Side-chain chemistry of a minibinder against a bacterial acetyltransferase

An arginine stood out in this site: set on a strand of the target, it met an aspartate, a threonine, a tyrosine and even another arginine from the starting binder's sheet. The target was the [ribosomal protein bS18]-alanine N-acetyltransferase of Betaproteobacteria, and the binder was a miniprotein of 64 residues.

Target sequence: MQFSNFKEHDLSAIELIENEVHAYPWTRGNFLDSIKSSHTCLMMKLNEEIIGFSVMMFVLDECHLLNMSIKKSMQKKGHGSHFLKEMIQRARLAHSKTIYLEVRISNHAAIHLYDKYGFNEMSIRKDYYRAKEGREDAVLMGLVI

Starting binder: HYDADVRLVAVLVNRPKRKVAYIRKAGERYYLTFFDLSARTSRDFDPDPDLDYYLDVARSLLAQ

Folding the sequences together gives this model.
Amino acid sequence: MQFSNFKEHDLSAIELIENEVHAYPWTRGNFLDSIKSSHTCLMMKLNEEIIGFSVMMFVLDECHLLNMSIKKSMQKKGHGSHFLKEMIQRARLAHSKTIYLEVRISNHAAIHLYDKYGFNEMSIRKDYYRAKEGREDAVLMGLVI
Amino acid sequence: HYDADVRLVAVLVNRPKRKVAYIRKAGERYYLTFFDLSARTSRDFDPDPDLDYYLDVARSLLAQ
């Protein structure tokens, strides 16, 4: 398993994963904005194949996990846990004291994963995410590291 | 995995006072979150359609 930064020339592969796993995916412009904003843009490779990516923003002693996605065929194989451990370690090395993230209230698998690694619910953002009928609440979660 | 239909539209920082405000757009509304890192507190505001209003609120909070 290898981690490296993704850049503009990786975006065709990154977008394939993003479009596969999200109903309302980031656009190419959104990824370019993160790259230009010096966000930490990571990809996870298995045998030279990109199987996941993440985007983190560091502000003062906070880390914000803006996006984390695992290729659909590679989900439920422990890769999400492996990637999250790597992101936590990078946040510690950057001297962050907390990691924050947002997640759909219906995404029980992701919430379970975050709870397993010590994230706690901080607030509910009503009607935050797009949904097929109306909107869906988001959960703001935080981890003290 | 995360839904990416939210856009971060502003990050406002007061480094000496260790305060930060984030404004996110989701749909037609803006969501303000404020952190006081010295006090280790946070405030998550109800959504509002007026970006300029939340920019003013953020600046006020940062100045305190």

Binding was never measured, and every structure and effect described here was a computed prediction. Each mutant was made from, and compared with, the best design so far, called the template.

1. The way I see it, V6T+V13I was a predicted loss for binding. In the binder's opening loop, Thr6 lay against target Tyr128 as valine had, while on the first strand Ile13 kept target Leu60 and also reached Val59. The contacts did not explain the loss, and neither mutation could be blamed alone. The starting design remained the template.

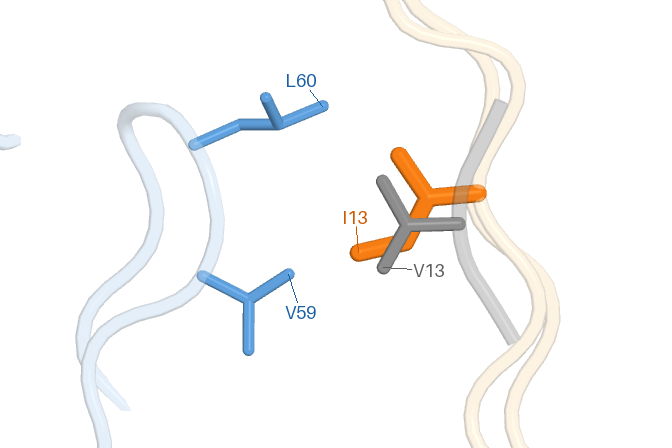
V13I beside target Val59 and Leu60, with the old side chain gray, the new one orange and target residues blue. Here and below, any dashes link polar atoms that lie close in one sampled model; only those that persist from model to model count as bonds in the text.

2. Logged R18I. Predicted affinity for the target: worsened. Arg18, on the binder's second strand, had formed a salt bridge with target Asp61, whereas isoleucine found no lasting partner. Binder Arg29 also lost its hydrogen bond to the backbone of target Asp127. Giving up these polar interactions probably accounted for the decline, and arginine stayed.

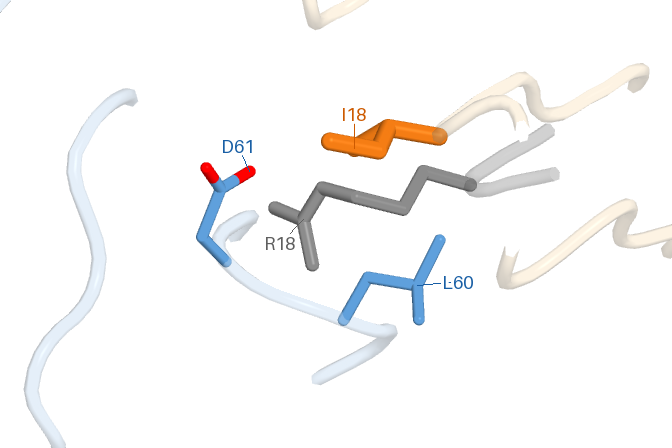
R18I with target Leu60 and Asp61.

3. Flagging V11F, probably looser than the template in the model. Val11, on the binder's first strand, had rested on target Val59, and phenylalanine touched Met57 as well. The ring may have been too bulky for this hydrophobic patch despite its longer reach. Valine was retained.

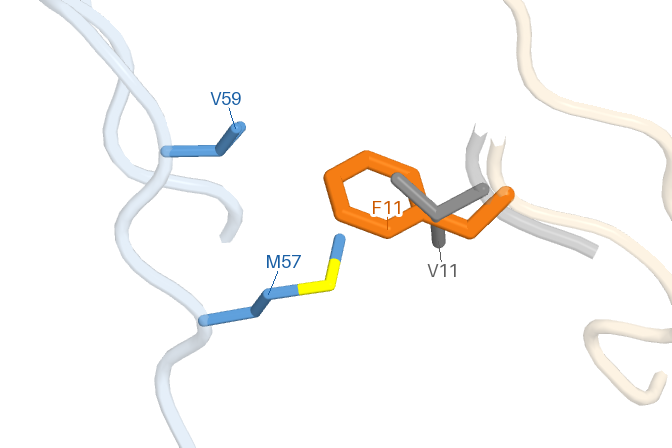
V11F with target Met57 and Val59.

4. I read A26V as a loss for predicted binding. Either side chain at this second-strand position touched target Tyr128, but the neighbours suffered. Binder Tyr31 lost its packing on target Arg125 and its hydrogen bond to the Lys126 backbone, and binder Tyr22 left target Val59. A branched side chain perhaps wedged the surfaces apart, and alanine stayed.

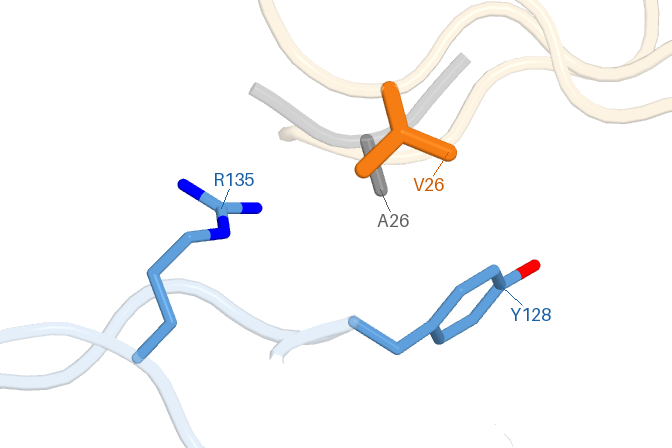
A26V near target Tyr128 and Arg135.

5. Logged A4G+S42V. Computed affinity: improved. Binder Ala4 had only grazed the target loop from Tyr24 to Trp26, whereas Gly4 made a backbone-to-backbone hydrogen bond with Tyr24, perhaps because glycine allows a wider range of backbone angles. On the binder's fourth strand, Val42 packed against target Met122, which serine had scarcely reached. Either mutation could have helped, and both entered the template.

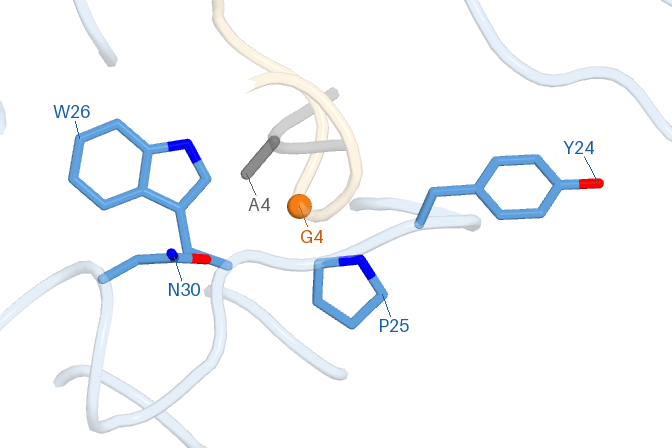
A4G, with the old binder superposed on the new pose, beside target Tyr24, Pro25, Trp26 and Asn30.

6. Flagging D44L, predicted to be far looser than the template. Asp44, on the binder's fourth strand, had made a hydrogen bond to target Ser123 and a salt bridge with Arg125. Leucine could supply neither and lay against target Leu140 instead. A hydrophobic contact was apparently a poor exchange for a carboxylate beside that arginine, and the mutant was dropped.

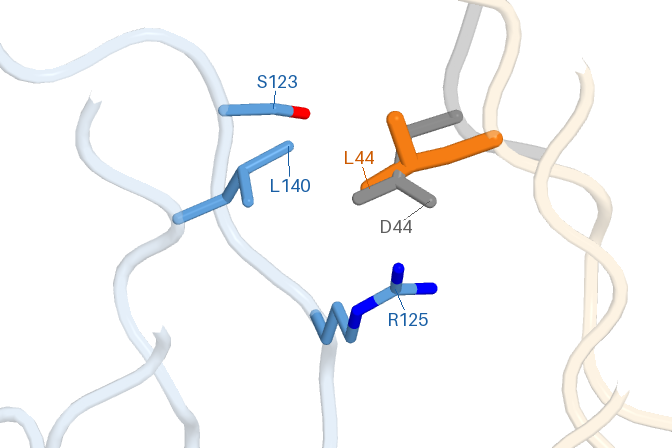
D44L with target Ser123, Arg125 and Leu140.

7. To my eye, H1V was a non-event for modelled binding. In the current template, the binder's terminal histidine had hydrogen-bonded to target Glu18, His22 and Asn67, and through its backbone to Glu102 and Tyr129. Valine traded all this for packing on target Leu66. The contacts did not explain why so large a change mattered so little. Histidine stayed.

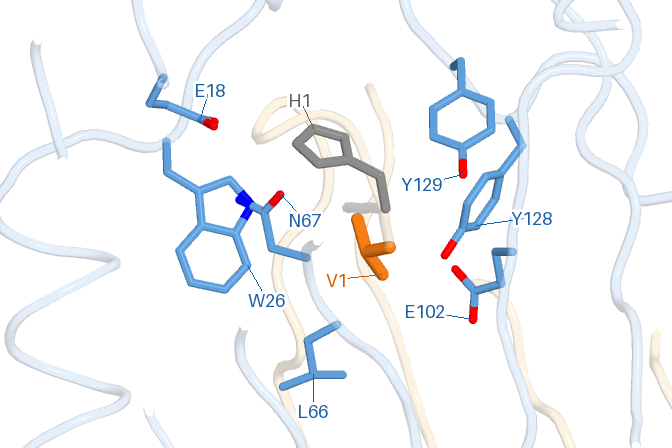
H1V among target Glu18, Trp26, Leu66, Asn67, Glu102, Tyr128 and Tyr129.

8. Logged Y22Q+R29K. Predicted affinity: maintained. Tyr22, on the binder's second strand, had covered target Met57, Val59 and His64 and hydrogen-bonded to Glu62 and His64. Glutamine kept only the bond to His64. On the third strand, Lys29 failed to keep the salt bridge from Arg29 to target Asp127. Neither the ring nor the bridge seemed essential, although the mutations were not separated. The template was unchanged.

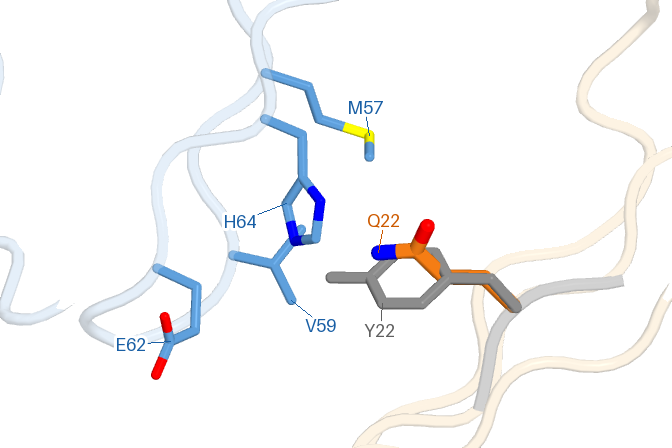
Y22Q with target Met57, Val59, Glu62 and His64.

9. R29D was flagged as probably looser than the template in the prediction. Aspartate lost the salt bridge to target Asp127 and made no stable contact of its own. The lysine-bearing mutant had lost the same bridge without evident cost, so the likelier problem was a negative charge near the target's aspartate. Arg29 remained in the binder.

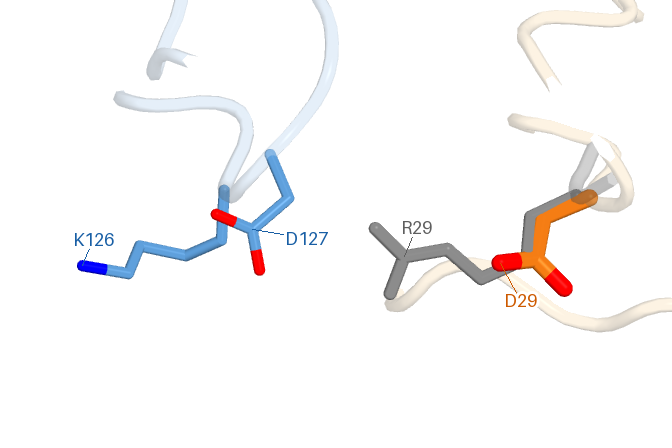
R29D near target Lys126 and Asp127.

10. The way I see it, V6I+Y22I was a predicted gain for binding. Binder Ile6 spanned target Tyr128 and Tyr129, where valine had reached only the former. Binder Ile22 gave up the tyrosine's hydrogen bonds and touched only target His64, while binder Val11 picked up target Met57 and binder Val42 met target Tyr100. Better hydrophobic fit was a plausible reason, but the credit could not be divided. Both mutations were carried forward.

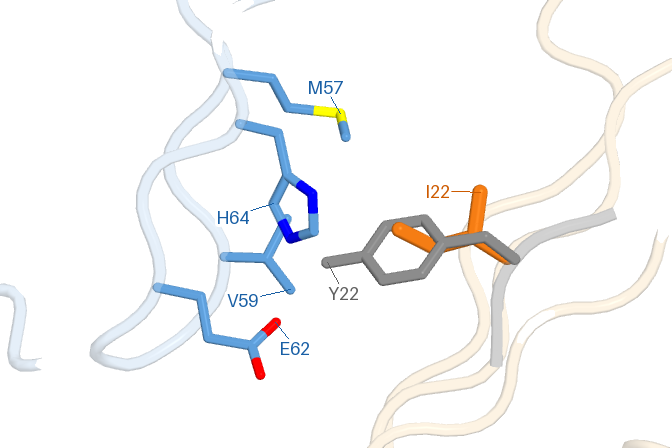
Y22I with target Met57, Val59, Glu62 and His64.

11. Logged V11F, this time on the updated template. Expected affinity: greatly worsened. Binder Val11 already touched target Met57 and Val59, so the ring added no partner. Meanwhile binder Leu8 lost target Met57, and binder Val20 lost target Val59 and Leu60. Together with the earlier V11F mutant, this suggested that bulk here pushed neighbouring side chains off the patch. Valine stayed.

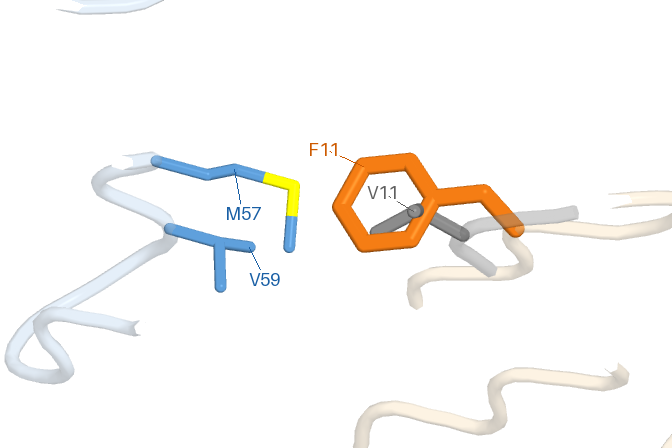
V11F against target Met57 and Val59.

12. Flagging V42W, probably indistinguishable from the template in predicted binding. Valine had leaned on target Tyr100, and tryptophan lay on target Met122 and Ser123 instead. This fourth-strand position seemed to have room for a large side chain, with one packing surface about as useful as the other. The mutation was not adopted.

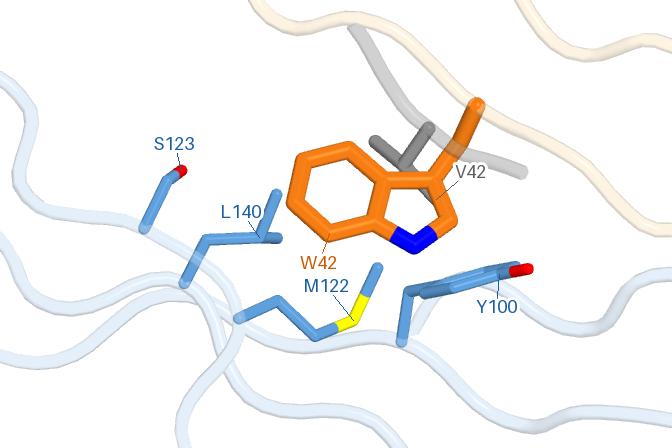
V42W with target Tyr100, Met122, Ser123 and Leu140.

13. I took Y31L to be a loss for computed binding. Tyr31, on the binder's third strand, had packed against target Arg125 and Tyr128 and hydrogen-bonded to the backbone of Lys126 and Asp127. Leucine held only Tyr128, and binder Arg24 and Ala26 lost their packing on that same ring. Either the smaller surface or the missing hydroxyl could have been responsible. The template stood.

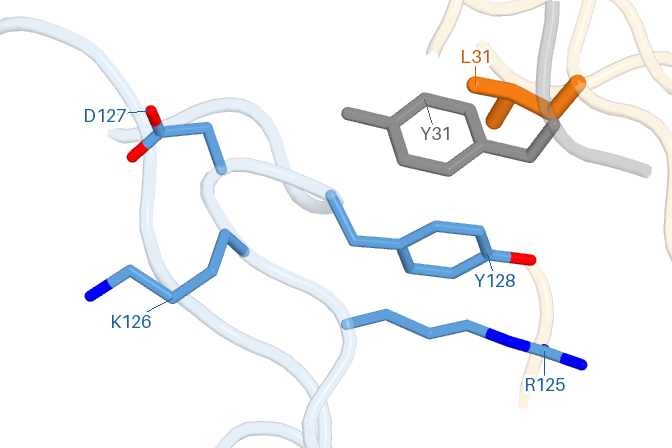
Y31L beside target Arg125, Lys126, Asp127 and Tyr128.

14. Logged G4Y. Modelled affinity: maintained. Binder Tyr4 preserved the backbone hydrogen bond with target Tyr24, added packing on Tyr24 and Arg130, and hydrogen-bonded to Arg130, while binder Tyr2 slipped off target Glu102. Glycine was therefore not required for the backbone bond, and the added contacts brought no net benefit. Gly4 stayed.

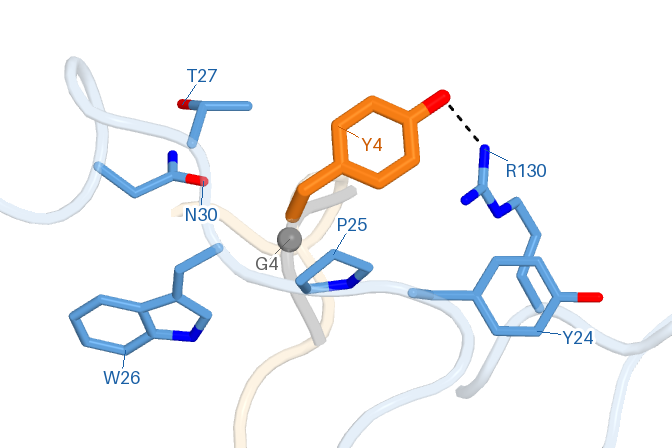
G4Y among target Tyr24, Pro25, Trp26, Thr27, Asn30 and Arg130.

15. Flagging Y31W, probably tighter than the template in the model. Tryptophan kept the packing on target Arg125 and Tyr128 without the tyrosine's hydrogen bonds to the target backbone, and binder Arg24 switched from packing on Tyr128 to hydrogen-bonding with it. Set beside Y31L, this suggested that a broad aromatic face, well suited to an arginine's flat cationic group, mattered more than the hydroxyl. Trp31 joined the template.

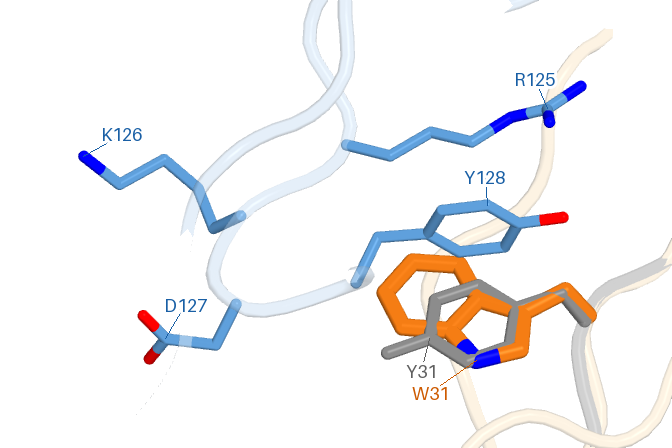
Y31W beside target Arg125, Lys126, Asp127 and Tyr128.

16. As I see it, D3E+R24Y was a predicted loss for binding. Binder Glu3 kept the aspartate's salt bridge with target Arg104 and its contact with Tyr129, but left target Tyr24. Binder Arg24 had formed a salt bridge with target Glu102 and a hydrogen bond to Tyr128, and its tyrosine replacement merely brushed them. The lost charge pair was a plausible cause, though neither mutation was tested alone. Both were discarded.

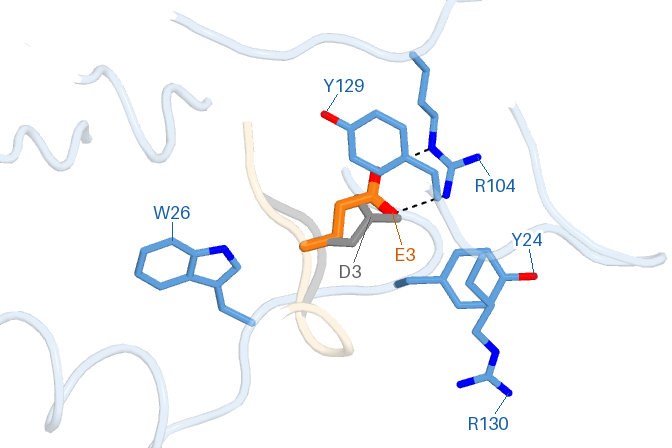
D3E with target Tyr24, Trp26, Arg104, Tyr129 and Arg130.

17. Logged L37G. Predicted affinity: improved. Leu37, in the loop after the binder's third strand, had touched target Leu60 and Glu62. Glycine made no persistent contact, although binder Val20 now reached Glu62. The contacts hardly explained the gain, and an easier turn in the loop was only a possibility. This mutant became the template.

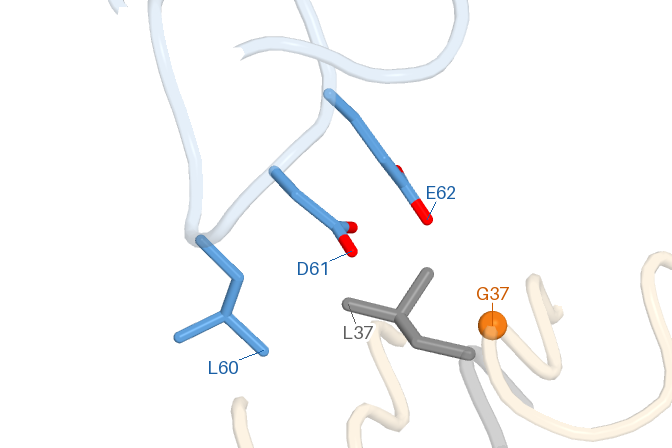
L37G near target Leu60, Asp61 and Glu62.

18. V20L+D44L was flagged as far looser than the template in the prediction. Binder Leu44 still lay against target Ser123 and Arg125, but without the aspartate's hydrogen bond and salt bridge. On the second strand, Leu20 kept target Val59 and exchanged Leu60 and Glu62 for His64, while binder Ile22 lost His64 and binder Leu8 lost target Met57. D44L had been very costly alone, making it the main suspect, though crowding by Leu20 may have contributed. Neither was kept.

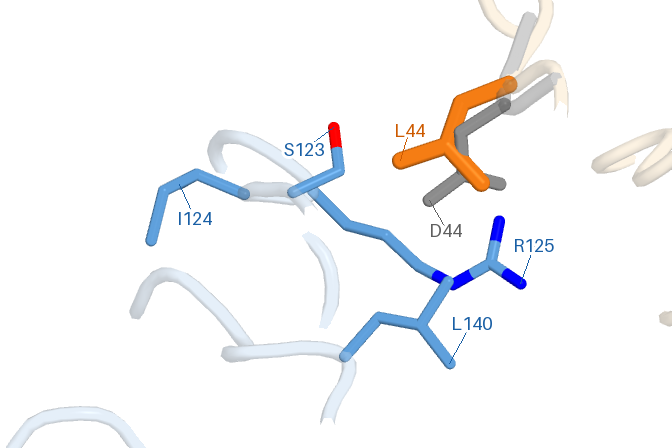
D44L with target Ser123, Ile124, Arg125 and Leu140.

19. The way I see it, L8I+G27E was a non-event for predicted binding. On the binder's first strand, Ile8 kept the leucine's contact with target Met57 and added Leu66. In a binder loop, Glu27 formed a salt bridge with target Arg135, which glycine had only skimmed. However, binder Tyr2 lost its packing on target Trp26, as did binder Ala26 on target Tyr128. Gains and losses may have cancelled, and the template was retained.

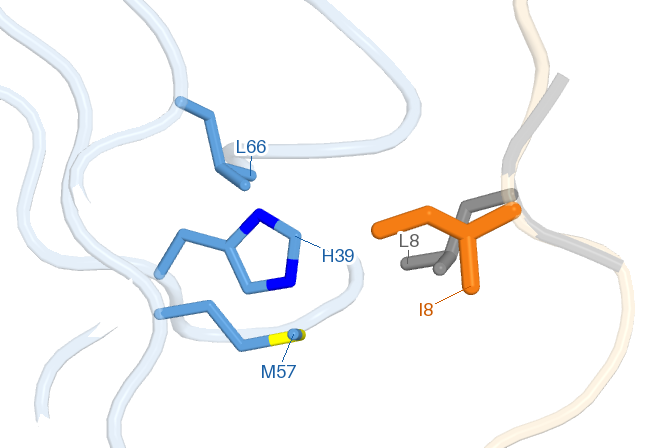
L8I with target His39, Met57 and Leu66.

The best design overall was mutant 17, which carried A4G+V6I+Y22I+Y31W+L37G+S42V. It was predicted to bind far better than the starting design, and its interface was modelled with confidence.

Final binder: HYDGDIRLVAVLVNRPKRKVAIIRKAGERYWLTFFDGSARTVRDFDPDPDLDYYLDVARSLLAQ

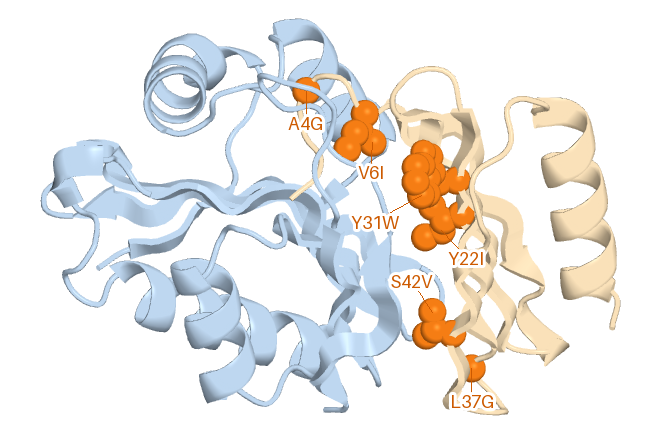
The whole final complex, with the target pale blue, the binder pale orange and side chains that differ from the start as orange spheres.

Around target Arg125 and Tyr128, the predictions favored a carboxylate together with a broad aromatic ring. Binder Asp44 paired with the arginine and hydrogen-bonded to target Ser123, while at binder position 31 tryptophan outdid tyrosine and tyrosine outdid leucine. Nearby, binder position 26 did better with alanine than with valine.

On the hydrophobic patch of target Met57, Val59 and Leu60, and at the adjoining His64, the favored design used modest aliphatic side chains: Leu8, Val11, Val13, Val20 and Ile22. Its opening loop offered Asp3 to target Arg104, the backbone of residue 4 to target Tyr24, and Ile6 to target Tyr128 and Tyr129. Glycine was preferred to leucine at binder position 37, whereas positions 1, 4 and 42 each tolerated a very different side chain.

The changes to avoid in the binder, by these predictions, were above all leucine in place of Asp44 and phenylalanine at position 11, followed by aspartate at 29 and isoleucine at 18. Added contacts alone were a poor guide, because a larger side chain often gained its own while its neighbours lost theirs.